Mutations in a nanobody designed against an Enterobacterales acyltransferase

The target was acyl-[acyl-carrier-protein]--UDP-N-acetylglucosamine O-acyltransferase from Enterobacterales.

Target sequence: MIDPTATIHPSSVIEEGAIIGARVHIGPFCFIGANVEIGEGTVLKSHVVVNGHTRIGKDNQIYQFASIGEVNQDLKICR

Starting nanobody (VHH), numbered sequentially: EVQLLESGGGLVQPGGSLRLSCAASGRSFIFITMGWFRQAPGKGREFVATIDWDPDAPYYGDSVKGRFTISRDNSKNTAYLQMNSLRAEDTAVYYCAAMVRTFSSYHPNHATFYWGQGTQVTVSS

Predicted complex (target, then binder):
């Protein structure tokens, strides 16, 4: 389910089953797995992978090349 | 492991054409999408084009739409970027990228990104 206010770059892949909150922005070349929930206002810059059963909260900024899900310890990843 | 081998960069005059190739090799993966990003000196990477593996669907950045064509060869795990009507502002290092599914007993069906080393494209009169 994708909130109609979300903006998702066409090069990004959102698997069926993912939940995308209001005003979420997903930049180019991102992957959002079927069991992922992204809270409202969160921004994924580009080249972000979210795998597994993962819930990202509201108003987060996820920088380029982040890999999130499962056993992750994502801090501030800038590459 | 997936390795990406880029080729086809070079120097070309404005209005000219180049064709980039990106061949993928490796084991235990399935493509989700392949494509190109570019980086001009002192700037961040810009989305250029991607093509989905199945179905075969291309997507383009606004700055290249109508001038560039992305395609792939079913038999070679290779994507191609045909760049026509080149302009000075297309000058950049072009990076091939692939989004693939990898398979392991710990993280089945997880997506992973791989990047090539980049190839220089210079458009200069």
């Amino acid at each position: 389910m994708i909130d109609p206010t979300a903006t998702i770059h066409p090069s990004s892949v959102i698997e069926e089953g993912a939940i995308i909150g209001a005003r979420v922005h997903i930049g180019p070349f991102c992957f959002i797995g079927a069991n992922v929930e992204i809270g409202e206002g969160t921004v994924l810059k580009s080249h972000v992978v979210v795998n597994g059963h993962t819930r990202i909260g509201k108003d987060n900024q996820i920088y380029q090349f982040a890999s999130i899900g499962e056993v992750n310890q994502d801090l501030k990843i800038c590459r | 492991e997936v390795q990406l081998l880029e080729s086809g960069g070079g120097l070309v005059q404005p209005g000219g054409s180049l064709r980039l190739s990106c061949a993928a090799s490796g084991r235990s993966f399935i493509f989700i999408t392949m494509g190109w990003f570019r980086q001009a000196p002192g700037k961040g990477r810009e989305f250029v084009a991607t093509i989905d593996w199945d179905p075969d669907a291309p997507y383009y950045g606004d700055s290249v739409k109508g001038r560039f064509t992305i395609s792939r060869d079913n038999s070679k795990n290779t994507a191609y970027l045909q760049m026509n009507s080149l302009r000075a502002e297309d000058t950049a290092v072009y990076y091939c990228a692939a989004m693939v599914r990898t398979f392991s007993s710990y993280h089945p069906n997880h997506a992973t990104f791989y990047w090539g080393q980049g190839t220089q494209v210079t458009v200069s009169s």

All structures and binding effects were model predictions, and experiments might show otherwise.

(1) The first mutant combined T50D in CDR2 with F113S in CDR3. Binder T50 had touched target S11 and F29, and binder F113 had lain against target F29, H47, V48 and V49. The mutant was predicted to be a compromised binder, so the starting nanobody remained the working design. It could not be placed reliably, perhaps because both mutations removed nonpolar surface beside target F29.

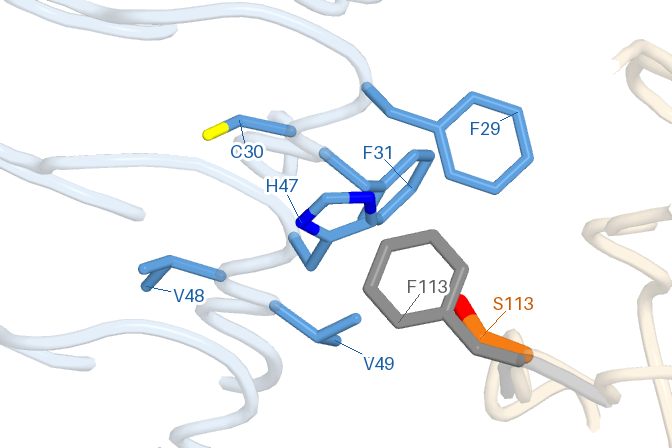
F113S overlaid on the earlier pose, with the old side chain gray, the new one orange and target residues, including F29, H47 and V49, blue. These views use one predicted model apiece and draw its polar contacts as dashes; the text goes by what most predictions agree on, which may be fewer bonds.

(2) F113I replaced the same phenylalanine with a smaller, branched hydrophobic residue. Once it was introduced, the predicted interaction strengthened, and the mutant became the working design. I113 kept the contacts with target F29, H47 and V49, though not V48, suggesting that this patch needed nonpolar bulk but no aromatic ring.

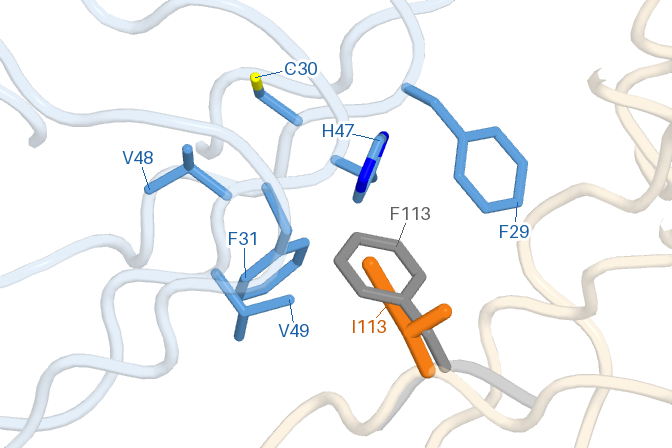
F113I beside target F29, H47, V48 and V49.

(3) T33A in CDR1 was paired with M99R in CDR3. T33 had touched target F29, while M99 had covered target F29, C30 and F31. For predicted binding, the pair was strongly detrimental. No dependable pose emerged. A charge forced between two target phenylalanines was a plausible cause, although M99R was not tested alone.

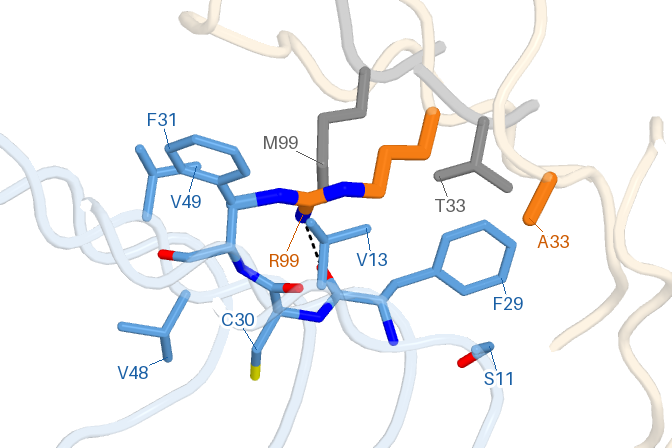
M99R and T33A near target V13, F29, C30 and F31.

(4) T112E altered a CDR3 residue with no stable target contact. Versus the working design, the mutant was predicted to bind worse. Its placement was uncertain, and the contacts did not explain the loss.

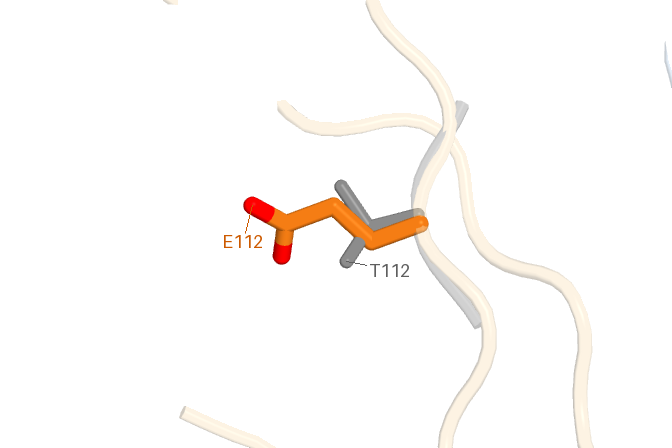
T112E, with no target residue near enough to be drawn.

(5) T50D was tried alone, replacing the threonine that rested on target S11 and F29. For this binder, the computed association was strongly disfavored relative to the working design. No reliable pose was found; a carboxylate was probably costly to desolvate beside the target's aromatic ring.

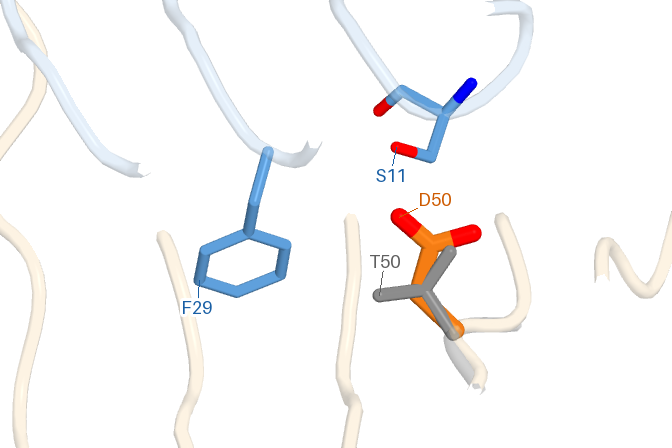
T50D overlaid on the earlier pose, with target S11 and F29.

(6) T33A was combined with D52K in CDR2. T33 had contacted target F29, whereas D52 had no consistent partner. The mutant behaved as a greatly improved binder in the predictions, and both mutations were kept. A33 still met target F29. K52 packed against target S11 and hydrogen-bonded to the backbone of target P10 and S12, while binder F47 and T50 lost contact with S11. Lysine's long, amine-tipped chain probably reached backbone carbonyls to which aspartate could not donate hydrogen bonds.

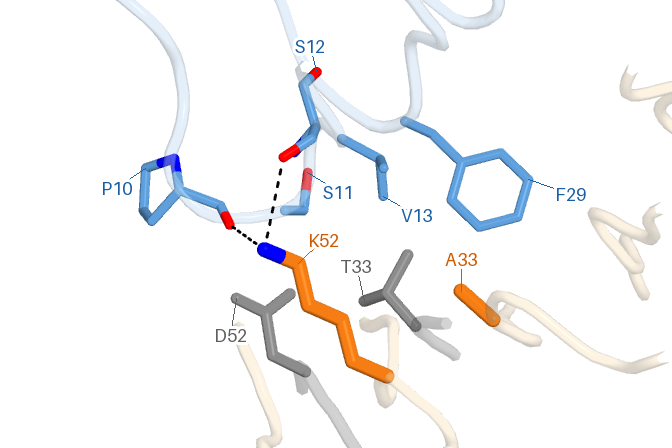
D52K and T33A with target P10, S11, S12 and F29.

(7) A98L enlarged a CDR3 residue that only grazed target F29. With the leucine in place, the modelled interaction weakened sharply. The complex had no well-defined arrangement, possibly because the added bulk disturbed the base of the binder's own loop.

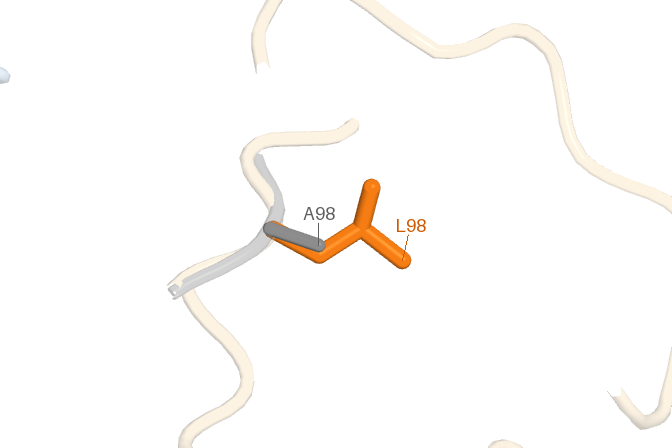
A98L overlaid on the earlier pose, with no target residue close enough to show.

(8) R101Y and N109K were made together in CDR3. R101 had formed a salt bridge with target E15, and N109 had brushed target F31 and N51. For predicted binding, the pair was beneficial, and it entered the working design. Y101 hydrogen-bonded to target E15 and packed against both E15 and F31, while K109 only just reached that glutamate. Tyrosine may have suited this spot by serving a polar and an aromatic neighbor at once, but the two mutations were not separated.

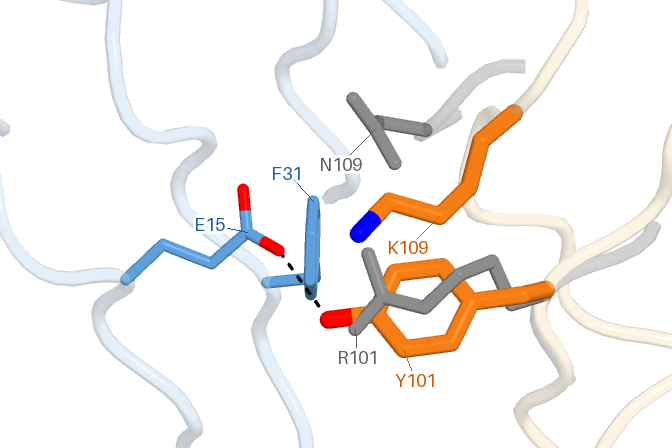
R101Y and N109K with target E15 and F31.

(9) Y101N and K109R replaced the tyrosine lying on target E15 and F31 and the lysine skimming E15. Compared with the working design, the mutant was expected to bind less well. Neither new residue held a lasting target contact, and asparagine was probably too short to stand in for tyrosine.

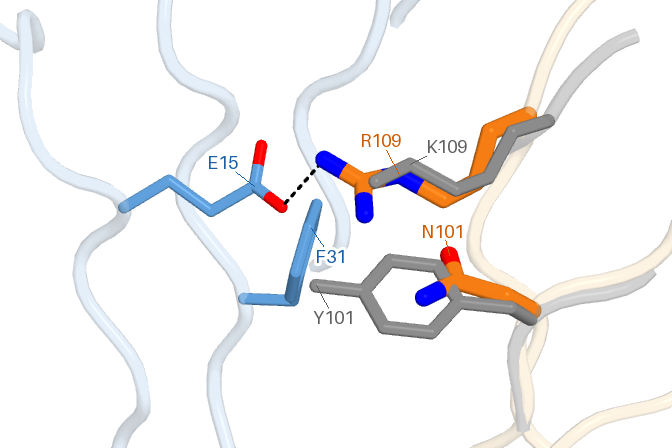
Y101N and K109R near target E15 and F31.

(10) H107Y and A111I both lay in CDR3. H107 had lightly touched target E70; A111 had rested on target F31 and made a backbone hydrogen bond to target N51. For the binder carrying both, predicted association was much less favorable. Y107 found no steady partner, and I111 contacted target F31 and V49 but lacked the hydrogen bond. Binder Y101 lost its packing with target F31, as did binder H110 with target N51, although binder F47 and T50 regained target S11. The larger side chains may have displaced the loop.

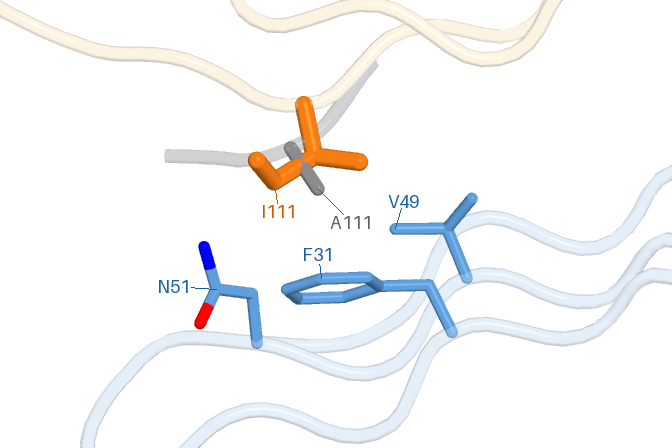
A111I among target F31, V49 and N51.

(11) A111V made a smaller addition to the same alanine beside target F31 and N51. The mutant was modelled as a poorer binder than the working design. V111 kept the backbone hydrogen bond and touched target F31 and V49. Binder F47 and T50 also gained contact with target S11, and binder M99 with target V13. These contacts did not explain the loss, though this mutant and the previous one together suggested limited room at position 111.

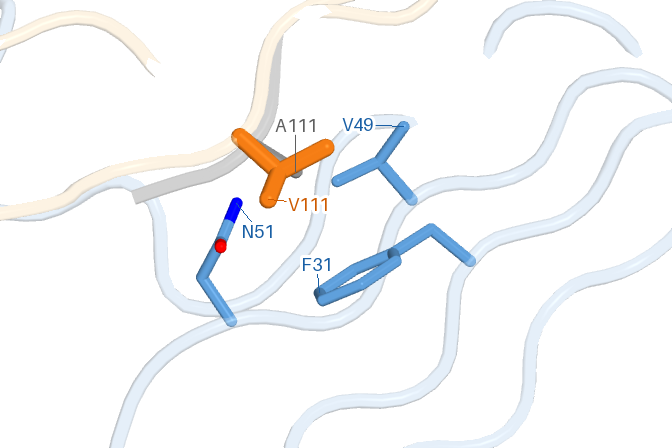
A111V among target F31, V49 and N51.

(12) I32Y in CDR1 accompanied K109F. I32 had sat against target V13 and F31, and K109 had marginal contact with target E15. Once both were introduced, the computed interaction weakened greatly. No trustworthy pose remained. Tyrosine may have crowded a site that fitted isoleucine, but either mutation could have been responsible.

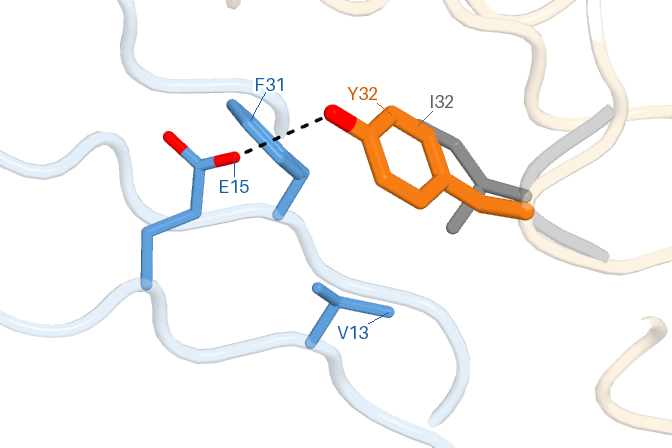
I32Y near target V13, E15 and F31.

(13) Y59L in CDR2 was paired with I113L. Y59 had covered target P10 and S11, and I113 had met target F29, H47 and V49. For modelled binding, the pair was detrimental. Both leucines kept those partners, while binder T50 gained target S11 and binder M99 gained target V13. The contacts thus offered no explanation, although a poorer shape match at either site was possible.

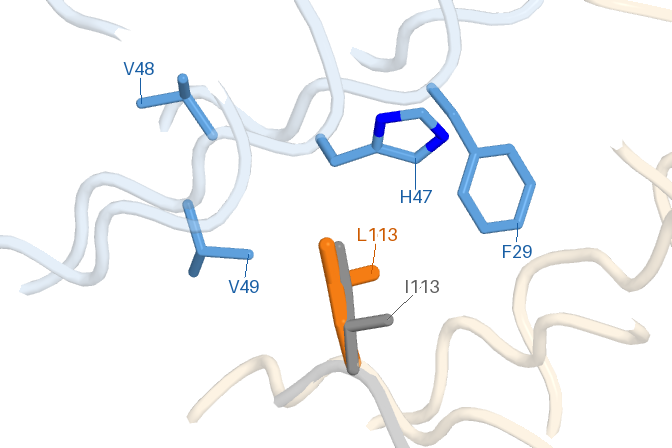
I113L beside target F29, H47, V48 and V49.

(14) I113S put a small polar residue in place of the isoleucine against target F29, H47 and V49. Versus the working design, it was predicted to bind far worse. S113 retained only a glancing contact with target V49, supporting the inference that this position needed hydrophobic bulk.

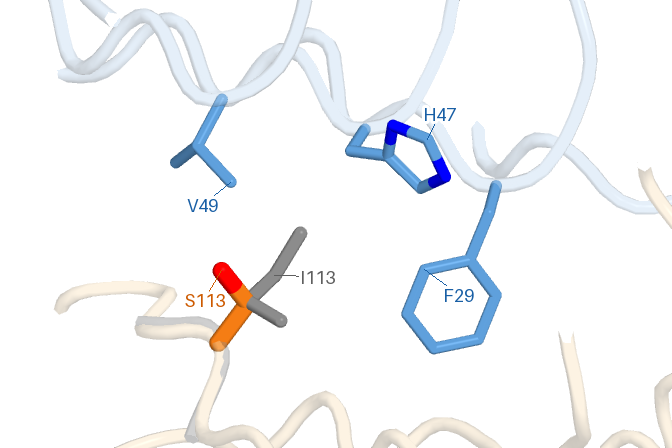
I113S beside target F29, H47 and V49.

(15) Y101R was combined with H110P in CDR3. Y101 had engaged target E15 and F31, and H110 had leaned on target N51. For this mutant, the computed association was disfavored relative to the working design. R101 restored the salt bridge to target E15 but did not pack against F31, and P110 still touched target N51. Lost aromatic packing, proline's backbone constraint or both may have contributed.

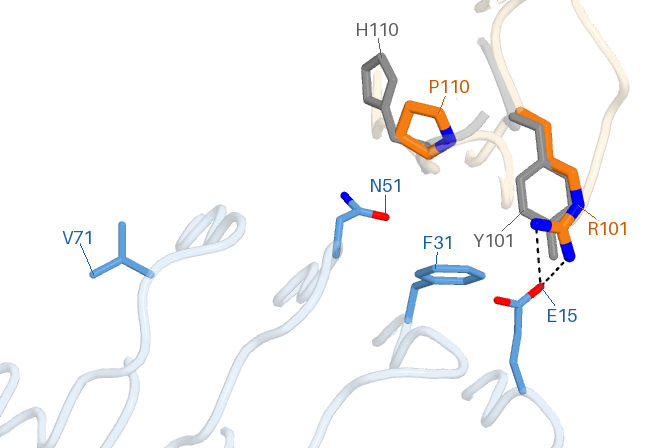
Y101R and H110P with target E15, F31 and N51.

(16) K52V replaced the lysine that touched target S11 and bonded to the backbone of target P10 and S12. In the predictions, the mutant behaved as a severely compromised binder. V52 still touched target S11 but made neither hydrogen bond, suggesting that those bonds were the lysine's main contribution.

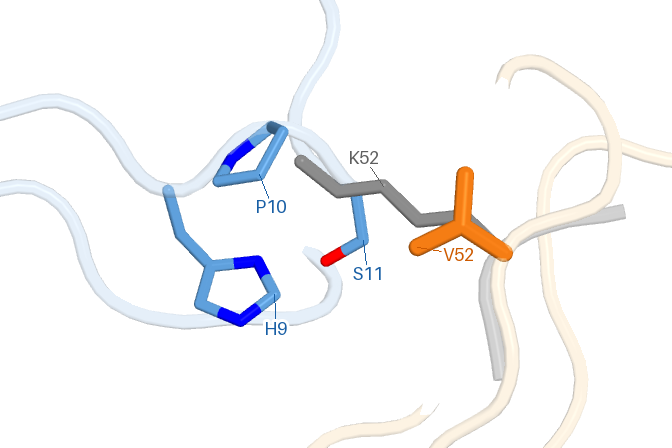
K52V with target H9, P10 and S11, the earlier binder overlaid on the new pose.

The best design was mutant 8, which carried T33A, D52K, R101Y, N109K and F113I. It was predicted to bind far better than the starting nanobody, and its interface was modelled with moderate confidence.

Final sequence: EVQLLESGGGLVQPGGSLRLSCAASGRSFIFIAMGWFRQAPGKGREFVATIKWDPDAPYYGDSVKGRFTISRDNSKNTAYLQMNSLRAEDTAVYYCAAMVYTFSSYHPKHATIYWGQGTQVTVSS

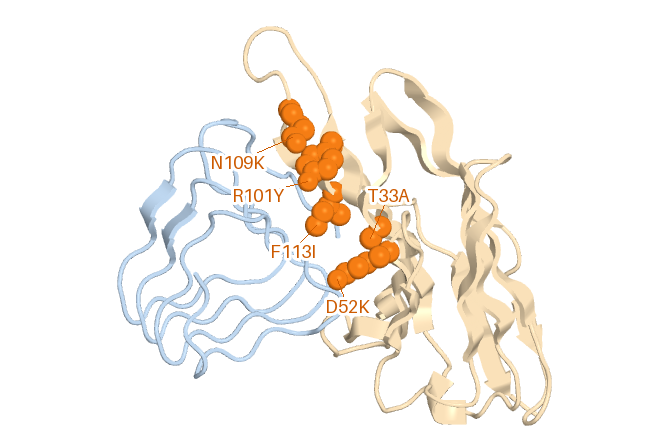
The final complex, with the target pale blue, the binder pale orange and side chains that differed from the start as orange spheres.

Overall, the predictions favored a closely fitted nonpolar surface over target F29, F31 and V49, supplied mainly by binder I32, A33, M99, A111 and I113. Isoleucine was preferred at position 113 over phenylalanine and especially serine, and alanine at 111 over valine. Binder framework residues F37, R45, F47 and W115 extended the interface across target H9, P28, H47 and F65, but were never varied.

Around this patch, the predictions favored hydrogen-bond donors with long reach. The clearest case was lysine at binder position 52, directed at the backbone of target P10 and S12. Tyrosine at binder position 101, spanning target E15 and F31, also appeared useful, though it was only changed alongside other residues. Single mutations argued against acidic residues at binder positions 50 and 112, added bulk at 98 and 111, and a short nonpolar residue at 52. Arginine at 99 and tyrosine at 32 were also suspect, but only on the evidence of double mutants.